How does a small protein get a grip on a row of helices whose surface is greasy in one place and polar in the next? Nonpolar groups need snug neighbors, while every amide or charge that gives up water needs a partner in return. That was the problem posed by our target, a tetratricopeptide repeat protein from Streptosporangiales.

The target sequence, possibly one domain of that protein, was: DHPHTLASRANLAGVLADRGRWEEAEAEERAVYQAFSRVLGEDHPETLTSRANLANVLGQRGRWEEAEAEQRATLEVRRRVLGEDHPETLTSRANLAGVLADRGRWEEAEAEHRAVYQAFSRVLGE

The starting design was this 63-residue minibinder: MESKKEILKKMLKEAPIDELAGLIILLAHVQNDYPLTKETFEKLKRKYGFSPSKKIKKFIEEL

Folding the sequences together gives this model.
Amino acid sequence: DHPHTLASRANLAGVLADRGRWEEAEAEERAVYQAFSRVLGEDHPETLTSRANLANVLGQRGRWEEAEAEQRATLEVRRRVLGEDHPETLTSRANLAGVLADRGRWEEAEAEHRAVYQAFSRVLGE
Amino acid sequence: MESKKEILKKMLKEAPIDELAGLIILLAHVQNDYPLTKETFEKLKRKYGFSPSKKIKKFIEEL
């Protein structure tokens, strides 16, 4: 689990996802996440990025309960480490809203979408 | 001529729920004065895993 090897695996996971090879993308992203978590810790930006990307792949595979759980976990860490208004925190909230919509929870999804838009408008100085 | 930031802000106002994450990343990138080029867009797309709409693709193609 050398850092250069993990970076290469993360790139591979991205290429697999771009090509719609979701099963292979999930396997690679899970391995990368687990390795980054072990080497760098759960709160490290690279670990969080890998976890969020895993959640996105799970969502593409229709595993929406798992996708939601991973997005919520990522969001909680980003909220604590980066703050409520950080673009990566808001991205996690936006991704969560997408999963909620996929699960048919449109009222919750719309509320999250509105909240994220309003928060990001503040970040932009609107 | 509208700036990249202003164009992306307009896209954000009209964004469907599944495009919000990608537009946030692009706007944050431009807000921090990082260059937004075809190359950096592909890196951002790959790193954060978002699927750009036709409007976003056209915007990038016209940079």

Every structure and every verdict on binding here came from computation rather than experiment.

At the outset, the binder's second helix laid Ile17, Leu20, Ile24 and their neighbors across the target between Pro87 and Leu124. Its first helix supplied Lys9 and Leu12, while its third reached target Asp18 with Arg46 and target Glu88 with Tyr48. Each mutant was made from, and compared with, the best design so far, which we'll call the parent sequence.

When L12Y and G49A were introduced together, predicted binding declined. Binder Leu12 had rested against target Tyr117 and Phe120, and Gly49, in a binder loop, had grazed target Asn53 and Asn56. The mutant could not be placed reliably, and neither substitution could be blamed alone. The parent sequence stayed, as it did after every loss.

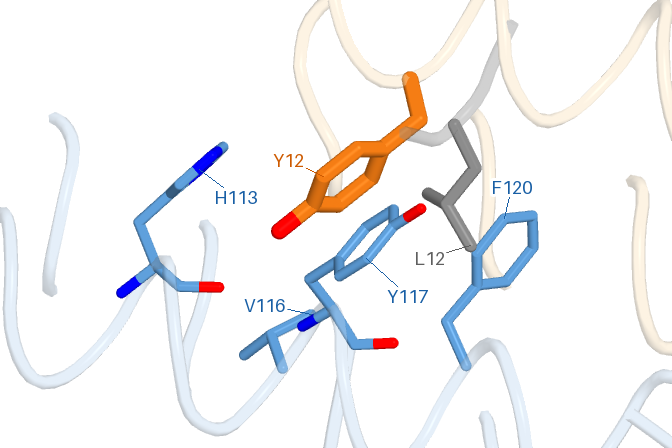
L12Y is shown with target His113, Val116, Tyr117 and Phe120, with the old side chain gray, the new one orange and target residues blue. The close-ups each come from a single predicted structure, whose polar contacts are dashed; the text counts only contacts that most of the models share.

Carrying K13F, the modelled complex appeared less stable than that of the parent sequence. Lys13, on the binder's first helix, had only brushed target Tyr117. A phenylalanine might in principle pair with that ring, but no dependable arrangement emerged, and the contacts left the loss unexplained.

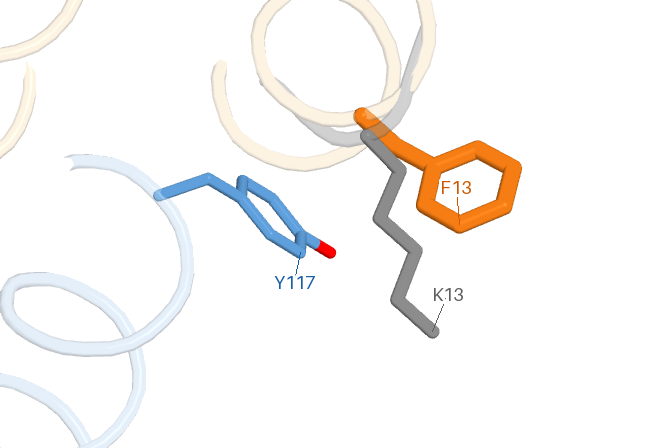
K13F is shown beside target Tyr117.

What I24V did, basically, was reduce predicted binding. Ile24, in the middle of the binder's second helix, had nestled among target Pro87, Leu90 and Phe120. The mutant's placement was uncertain, but valine is one carbon smaller and plausibly left that nonpolar hollow underfilled.

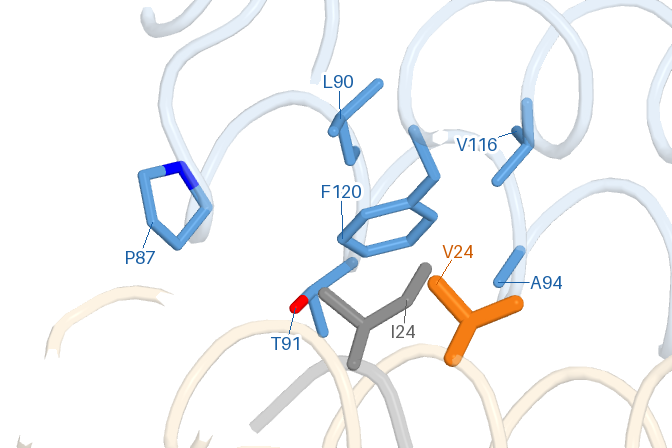
I24V is shown among target residues including Pro87, Leu90 and Phe120.

Versus the parent sequence, the L20I mutant was predicted to be the weaker binder. One turn earlier on the same helix, Leu20 had fitted against target Ala94, His113 and Val116, whereas the mutant gave no trustworthy contacts. Isoleucine is the same size but branches closer to the backbone, so shape probably mattered here.

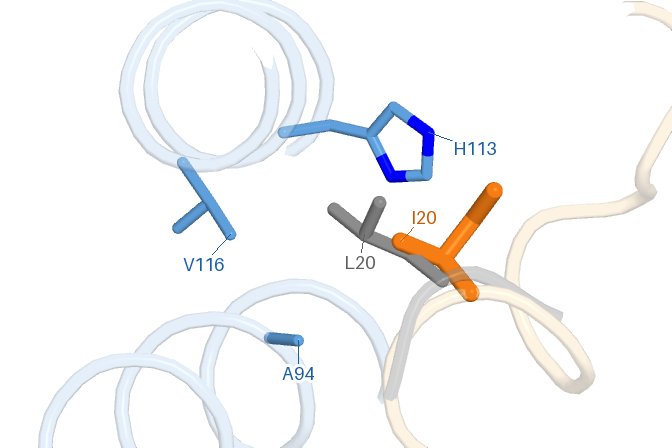
L20I is shown with target Ala94, His113 and Val116.

When P16E was introduced, predicted binding improved greatly. This position, in the loop before the binder's second helix, only skimmed target His113 both before and after. Elsewhere, binder Ile17 gained contact with target Ala101 and binder Leu27 with target Leu124, while binder Tyr48 lost its hydrogen bond to target Glu88. The glutamate's own contacts did not explain the gain. Removing proline may have let the helix settle, or the negative charge may have helped. P16E was carried forward.

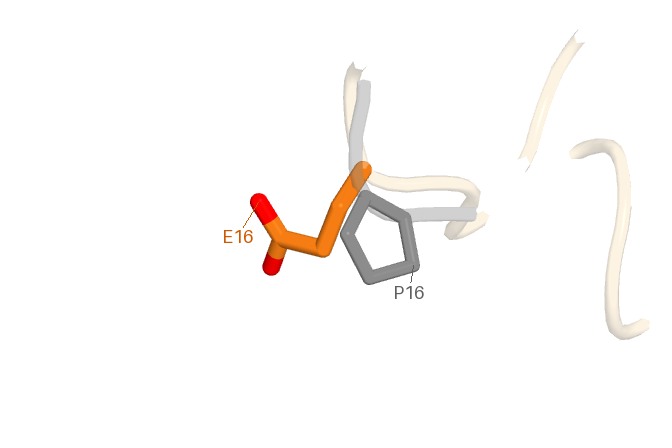
P16E is shown with no target residue close enough to be drawn.

With L12Y alone added to this new parent sequence, the modelled complex appeared far less stable. The binder's leucine had touched both Tyr117 and Phe120 of the target, and tyrosine kept only Tyr117. A long, flat ring apparently could not sit against both aromatics as the compact leucine had.

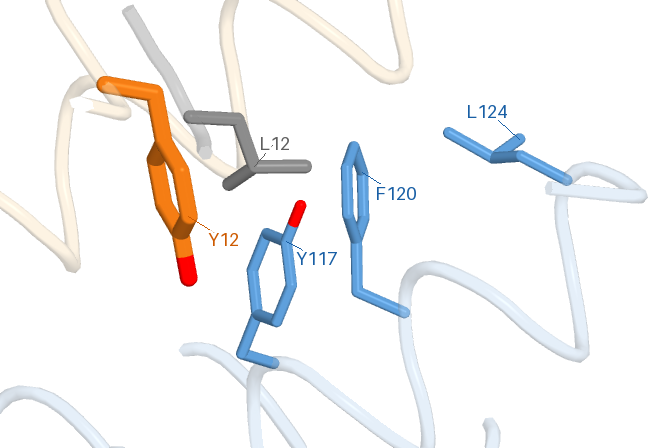
L12Y is shown with target Tyr117, Phe120 and Leu124.

What A21L and G49H did together was cut predicted binding sharply. Ala21, on the binder's second helix, had lightly touched target Thr91, Ala94 and Asn95, and the backbone of binder Gly49 by now made hydrogen bonds to target Asn53, Asn56 and Asn95. The mutant found no convincing fit. Either larger side chain might have crowded the interface.

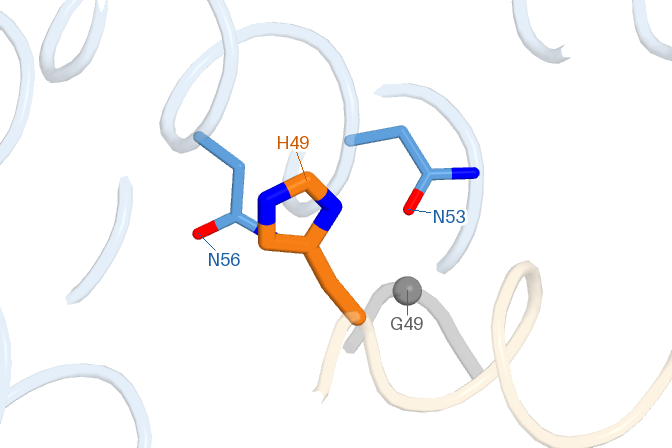
G49H is shown with target Asn53 and Asn56.

Compared with the parent sequence, the I17L mutant was expected to bind more weakly. At the start of the binder's second helix, isoleucine had reached target Ala97, Ala101, Ala109 and His113. Leucine held on to Ala109 and His113 but let go of the others, suggesting again that branching mattered, this time in isoleucine's favor.

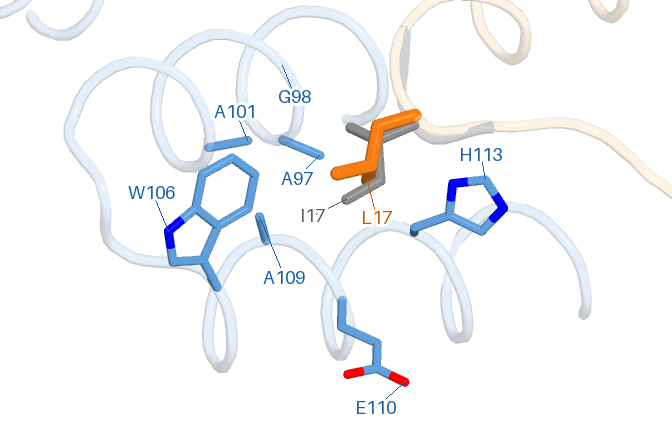
I17L is shown among target residues including Ala97, Ala101, Ala109 and His113.

When R46I went into the binder's third helix, predicted binding improved. In the parent sequence, the arginine had lain against target Ala10, with a salt bridge to Glu29 and a backbone hydrogen bond to Asn53. Isoleucine instead settled onto target Gly14, Val15 and Asp18. Binder Tyr48 also picked up target Thr49, although binder Lys9 lost its contact and salt bridge with target Glu126, and binder Ile17 slipped off target Ala101. Covering the small glycine and valine patch was probably worth more than the ion pairs. R46I was kept.

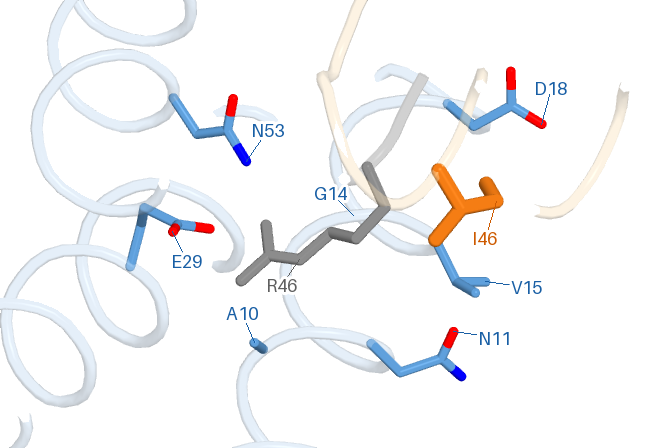
R46I is shown among target residues including Ala10, Gly14, Val15, Asp18 and Glu29.

Carrying Q31M, the computed complex looked much less stable. Gln31, near the end of the binder's second helix, had leaned on target Leu124. Methionine would seem a natural neighbor for leucine, yet the mutant had no well-defined position on the target, and the contacts did not say why.

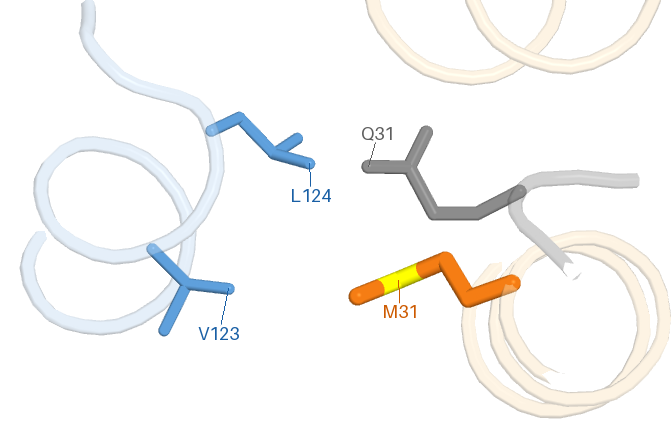
Q31M is shown with target Val123 and Leu124.

The effect of A15M with K45F was to lower predicted binding steeply. Binder Ala15, in the loop before the second helix, had made a backbone hydrogen bond to target His113, and binder Lys45, on the third helix, a salt bridge to target Asp18. No reliable complex resulted. A crowded loop, a lost charge pair or both could have been responsible.

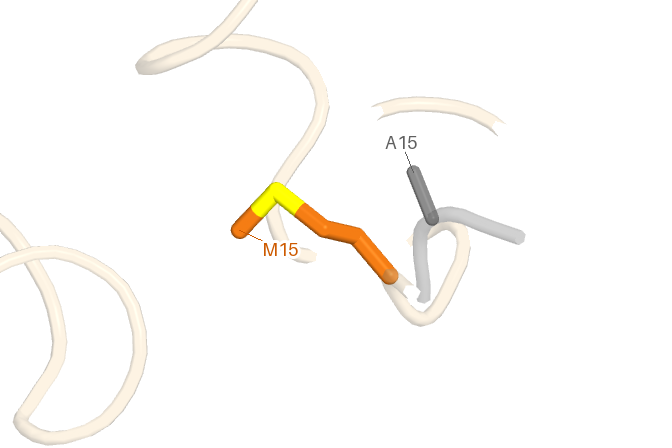
A15M is shown with the mutant laid onto the earlier design's pose and no target residue near enough to draw.

Versus the parent sequence, which now included R46I, a repeat of L12Y was predicted to bind far more weakly. Binder Leu12 had still spanned target Tyr117 and Phe120, and this time the tyrosine's contacts could not be assigned. The improvement on the third helix had apparently made this spot no more forgiving.

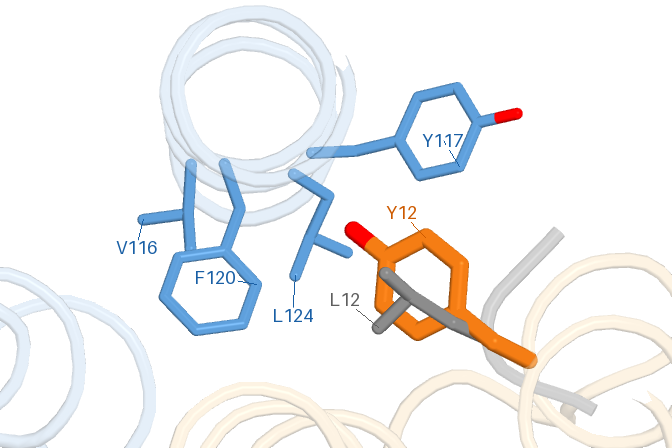
L12Y is shown with target Val116, Tyr117, Phe120 and Leu124.

When G49V and S51K were introduced into the loop after the binder's third helix, predicted binding improved. In the parent sequence, Gly49 had only grazed target Asn53 and Asn56, and Ser51 had no lasting partner. Valine now sat against target Ala17 and Asn53, with a backbone hydrogen bond to Asn56, and lysine lay against target Trp22, whose ring can suit both a hydrocarbon chain and a positive charge.

Elsewhere, binder Ile17 regained target Ala101 and binder Tyr48 added a backbone hydrogen bond to target Asn56, while binder Lys9 and Ile46 lost touch with target Leu124 and Asp18, respectively. The loop's wider footprint probably explained the gain, though neither substitution was tested alone. Both were carried forward.

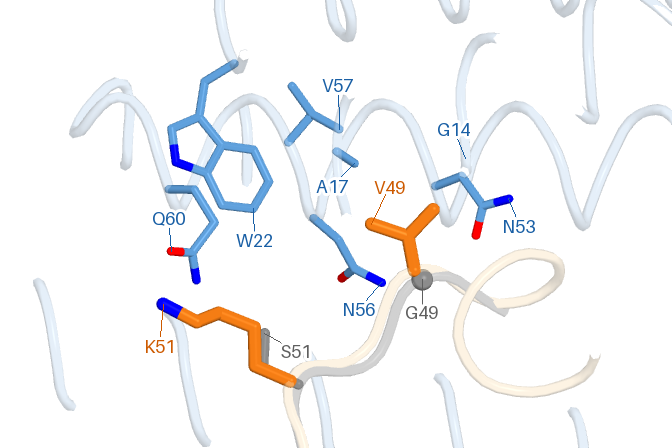
G49V and S51K are shown among target residues including Ala17, Trp22, Asn53 and Asn56.

Carrying L20V and I46H, the modelled complex appeared less stable than its parent. Valine kept target Ala94 and His113 but fell short of Val116. Histidine kept target Gly14 and Val15 and added contact with Asp18, including a hydrogen bond. Binder Lys13 gained target Tyr117, but binder Ile17 lost target Ala101, and the backbone hydrogen bonds from binder Ala15 and Tyr48 to target His113 and Asn56 disappeared. The new contacts seemingly could not repay those losses, whichever substitution caused them.

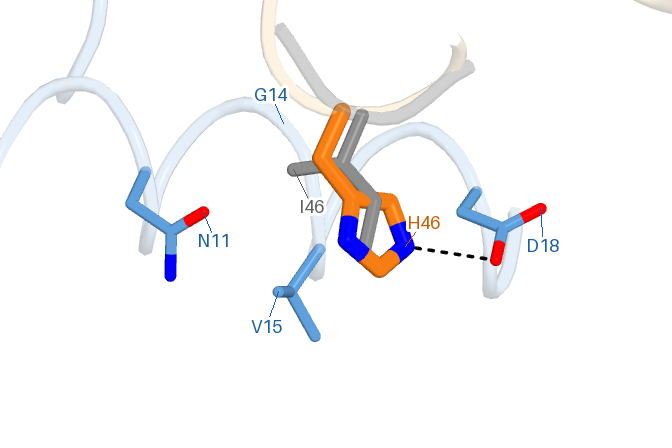
I46H is shown with target Asn11, Gly14, Val15 and Asp18.

What K45A did was reduce predicted binding drastically. Binder Lys45 had paired with target Asp18, and without it the binder found no clear resting place. Alanine has neither the reach nor the charge, which pointed to the salt bridge as an important anchor.

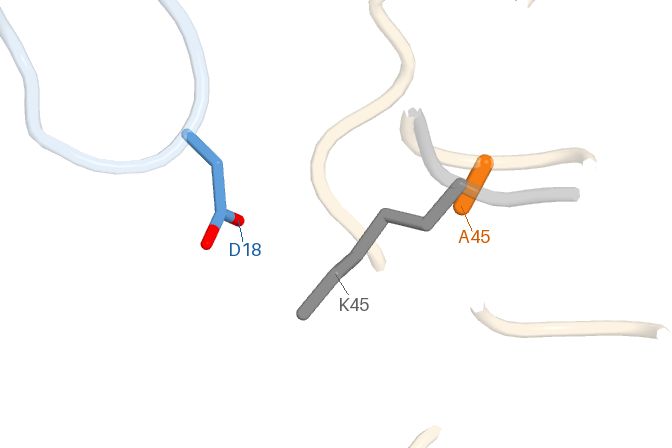
K45A is shown with target Asp18.

Against the parent sequence, the K45F mutant was expected to be a much weaker binder. It removed the same salt bridge to target Asp18 and likewise left the placement unresolved. Since small and large nonpolar side chains both fared badly, charge was the likelier requirement.

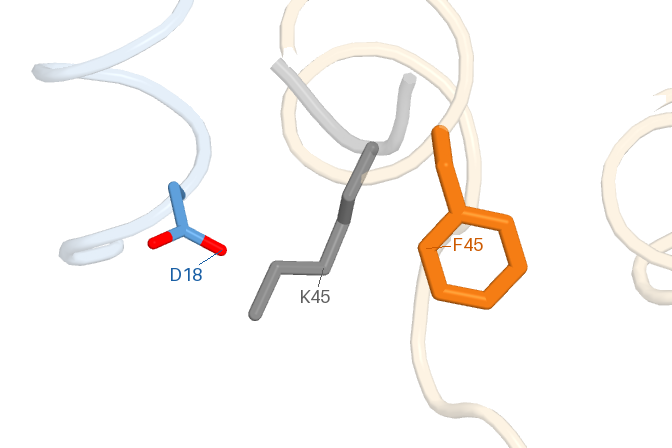
K45F is shown near target Asp18, with the mutant laid onto the earlier design's pose.

When Y48M was introduced, predicted binding fell a long way. Tyr48, at the end of the binder's third helix, had pressed on target Thr49 and made a backbone hydrogen bond to Asn56. Methionine made only glancing contact with target Asn53, Asn56 and Asn95. The rigid ring may have both covered the threonine and held the backbone in position.

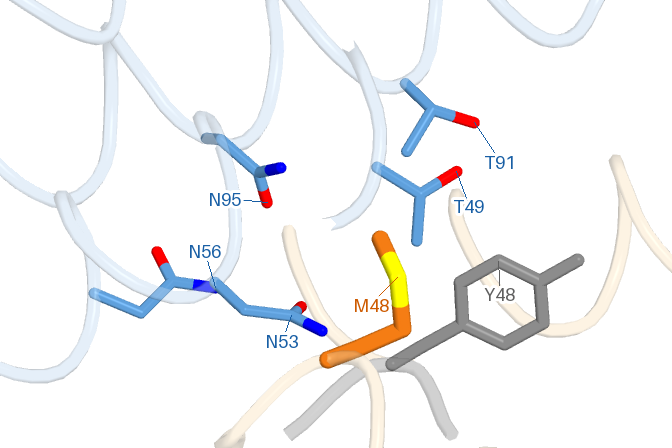
Y48M is shown with target Thr49, Asn53, Asn56, Thr91 and Asn95.

Carrying E16K, the computed complex appeared far less stable. Binder Glu16 had scarcely met target His113, and the lysine mutant could not be positioned with any certainty, so direct contacts offered no explanation. Simply being rid of proline was evidently not enough, and the negative charge may have mattered at longer range or within the binder.

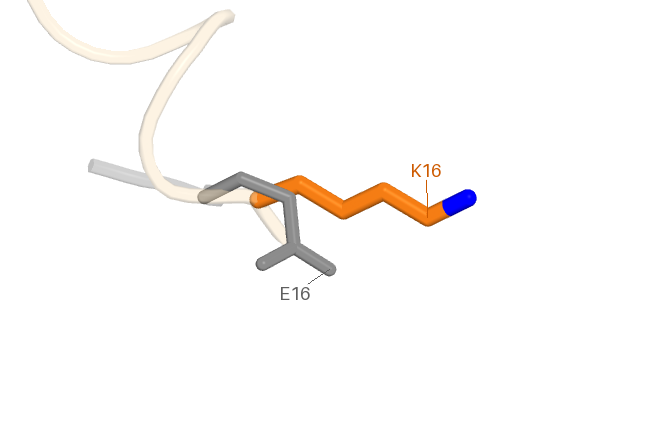
E16K is shown with no target residue close enough to appear.

The best design overall therefore carried P16E, R46I, G49V and S51K. It was predicted to bind far better than the start, with a confidently modelled interface.

Its sequence was: MESKKEILKKMLKEAEIDELAGLIILLAHVQNDYPLTKETFEKLKIKYVFKPSKKIKKFIEEL

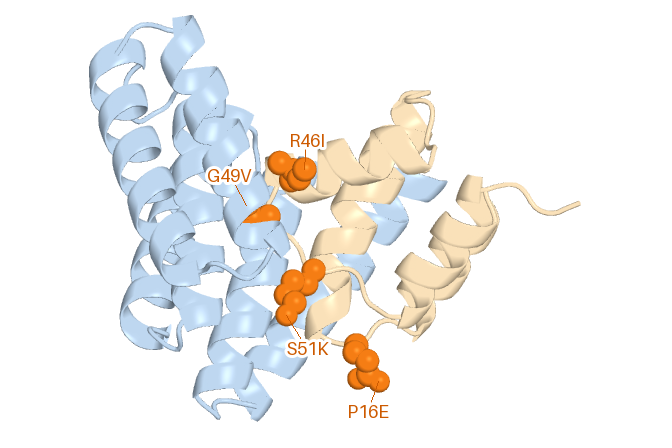
The whole final complex is shown with the target pale blue, the binder pale orange and the side chains that differ from the start as orange spheres.

So what did this target want from a binder? On its nonpolar face, the predictions favored aliphatic side chains of just the right shape: binder Leu12 against target Tyr117 and Phe120, Ile17 on the target's alanine cluster, Leu20 reaching target Val116, and Ile24 among target Pro87, Leu90 and Phe120. They also preferred glutamate at binder position 16 and glutamine at 31, for reasons the contacts left open.

On the more polar side, the predictions favored a positive charge at binder position 45 for target Asp18, a branched nonpolar residue at 46 over target Gly14 and Val15, and tyrosine at 48 on target Thr49. Binder Val49 and Lys51 helped as a pair, alongside backbone hydrogen bonds to target Asn53 and Asn56. What they disfavored in the binder was tyrosine at 12, phenylalanine at 13, lysine at 16, methionine at 31 or 48, a nonpolar residue at 45, and trimming or rebranching the side chains that already fitted along the second helix.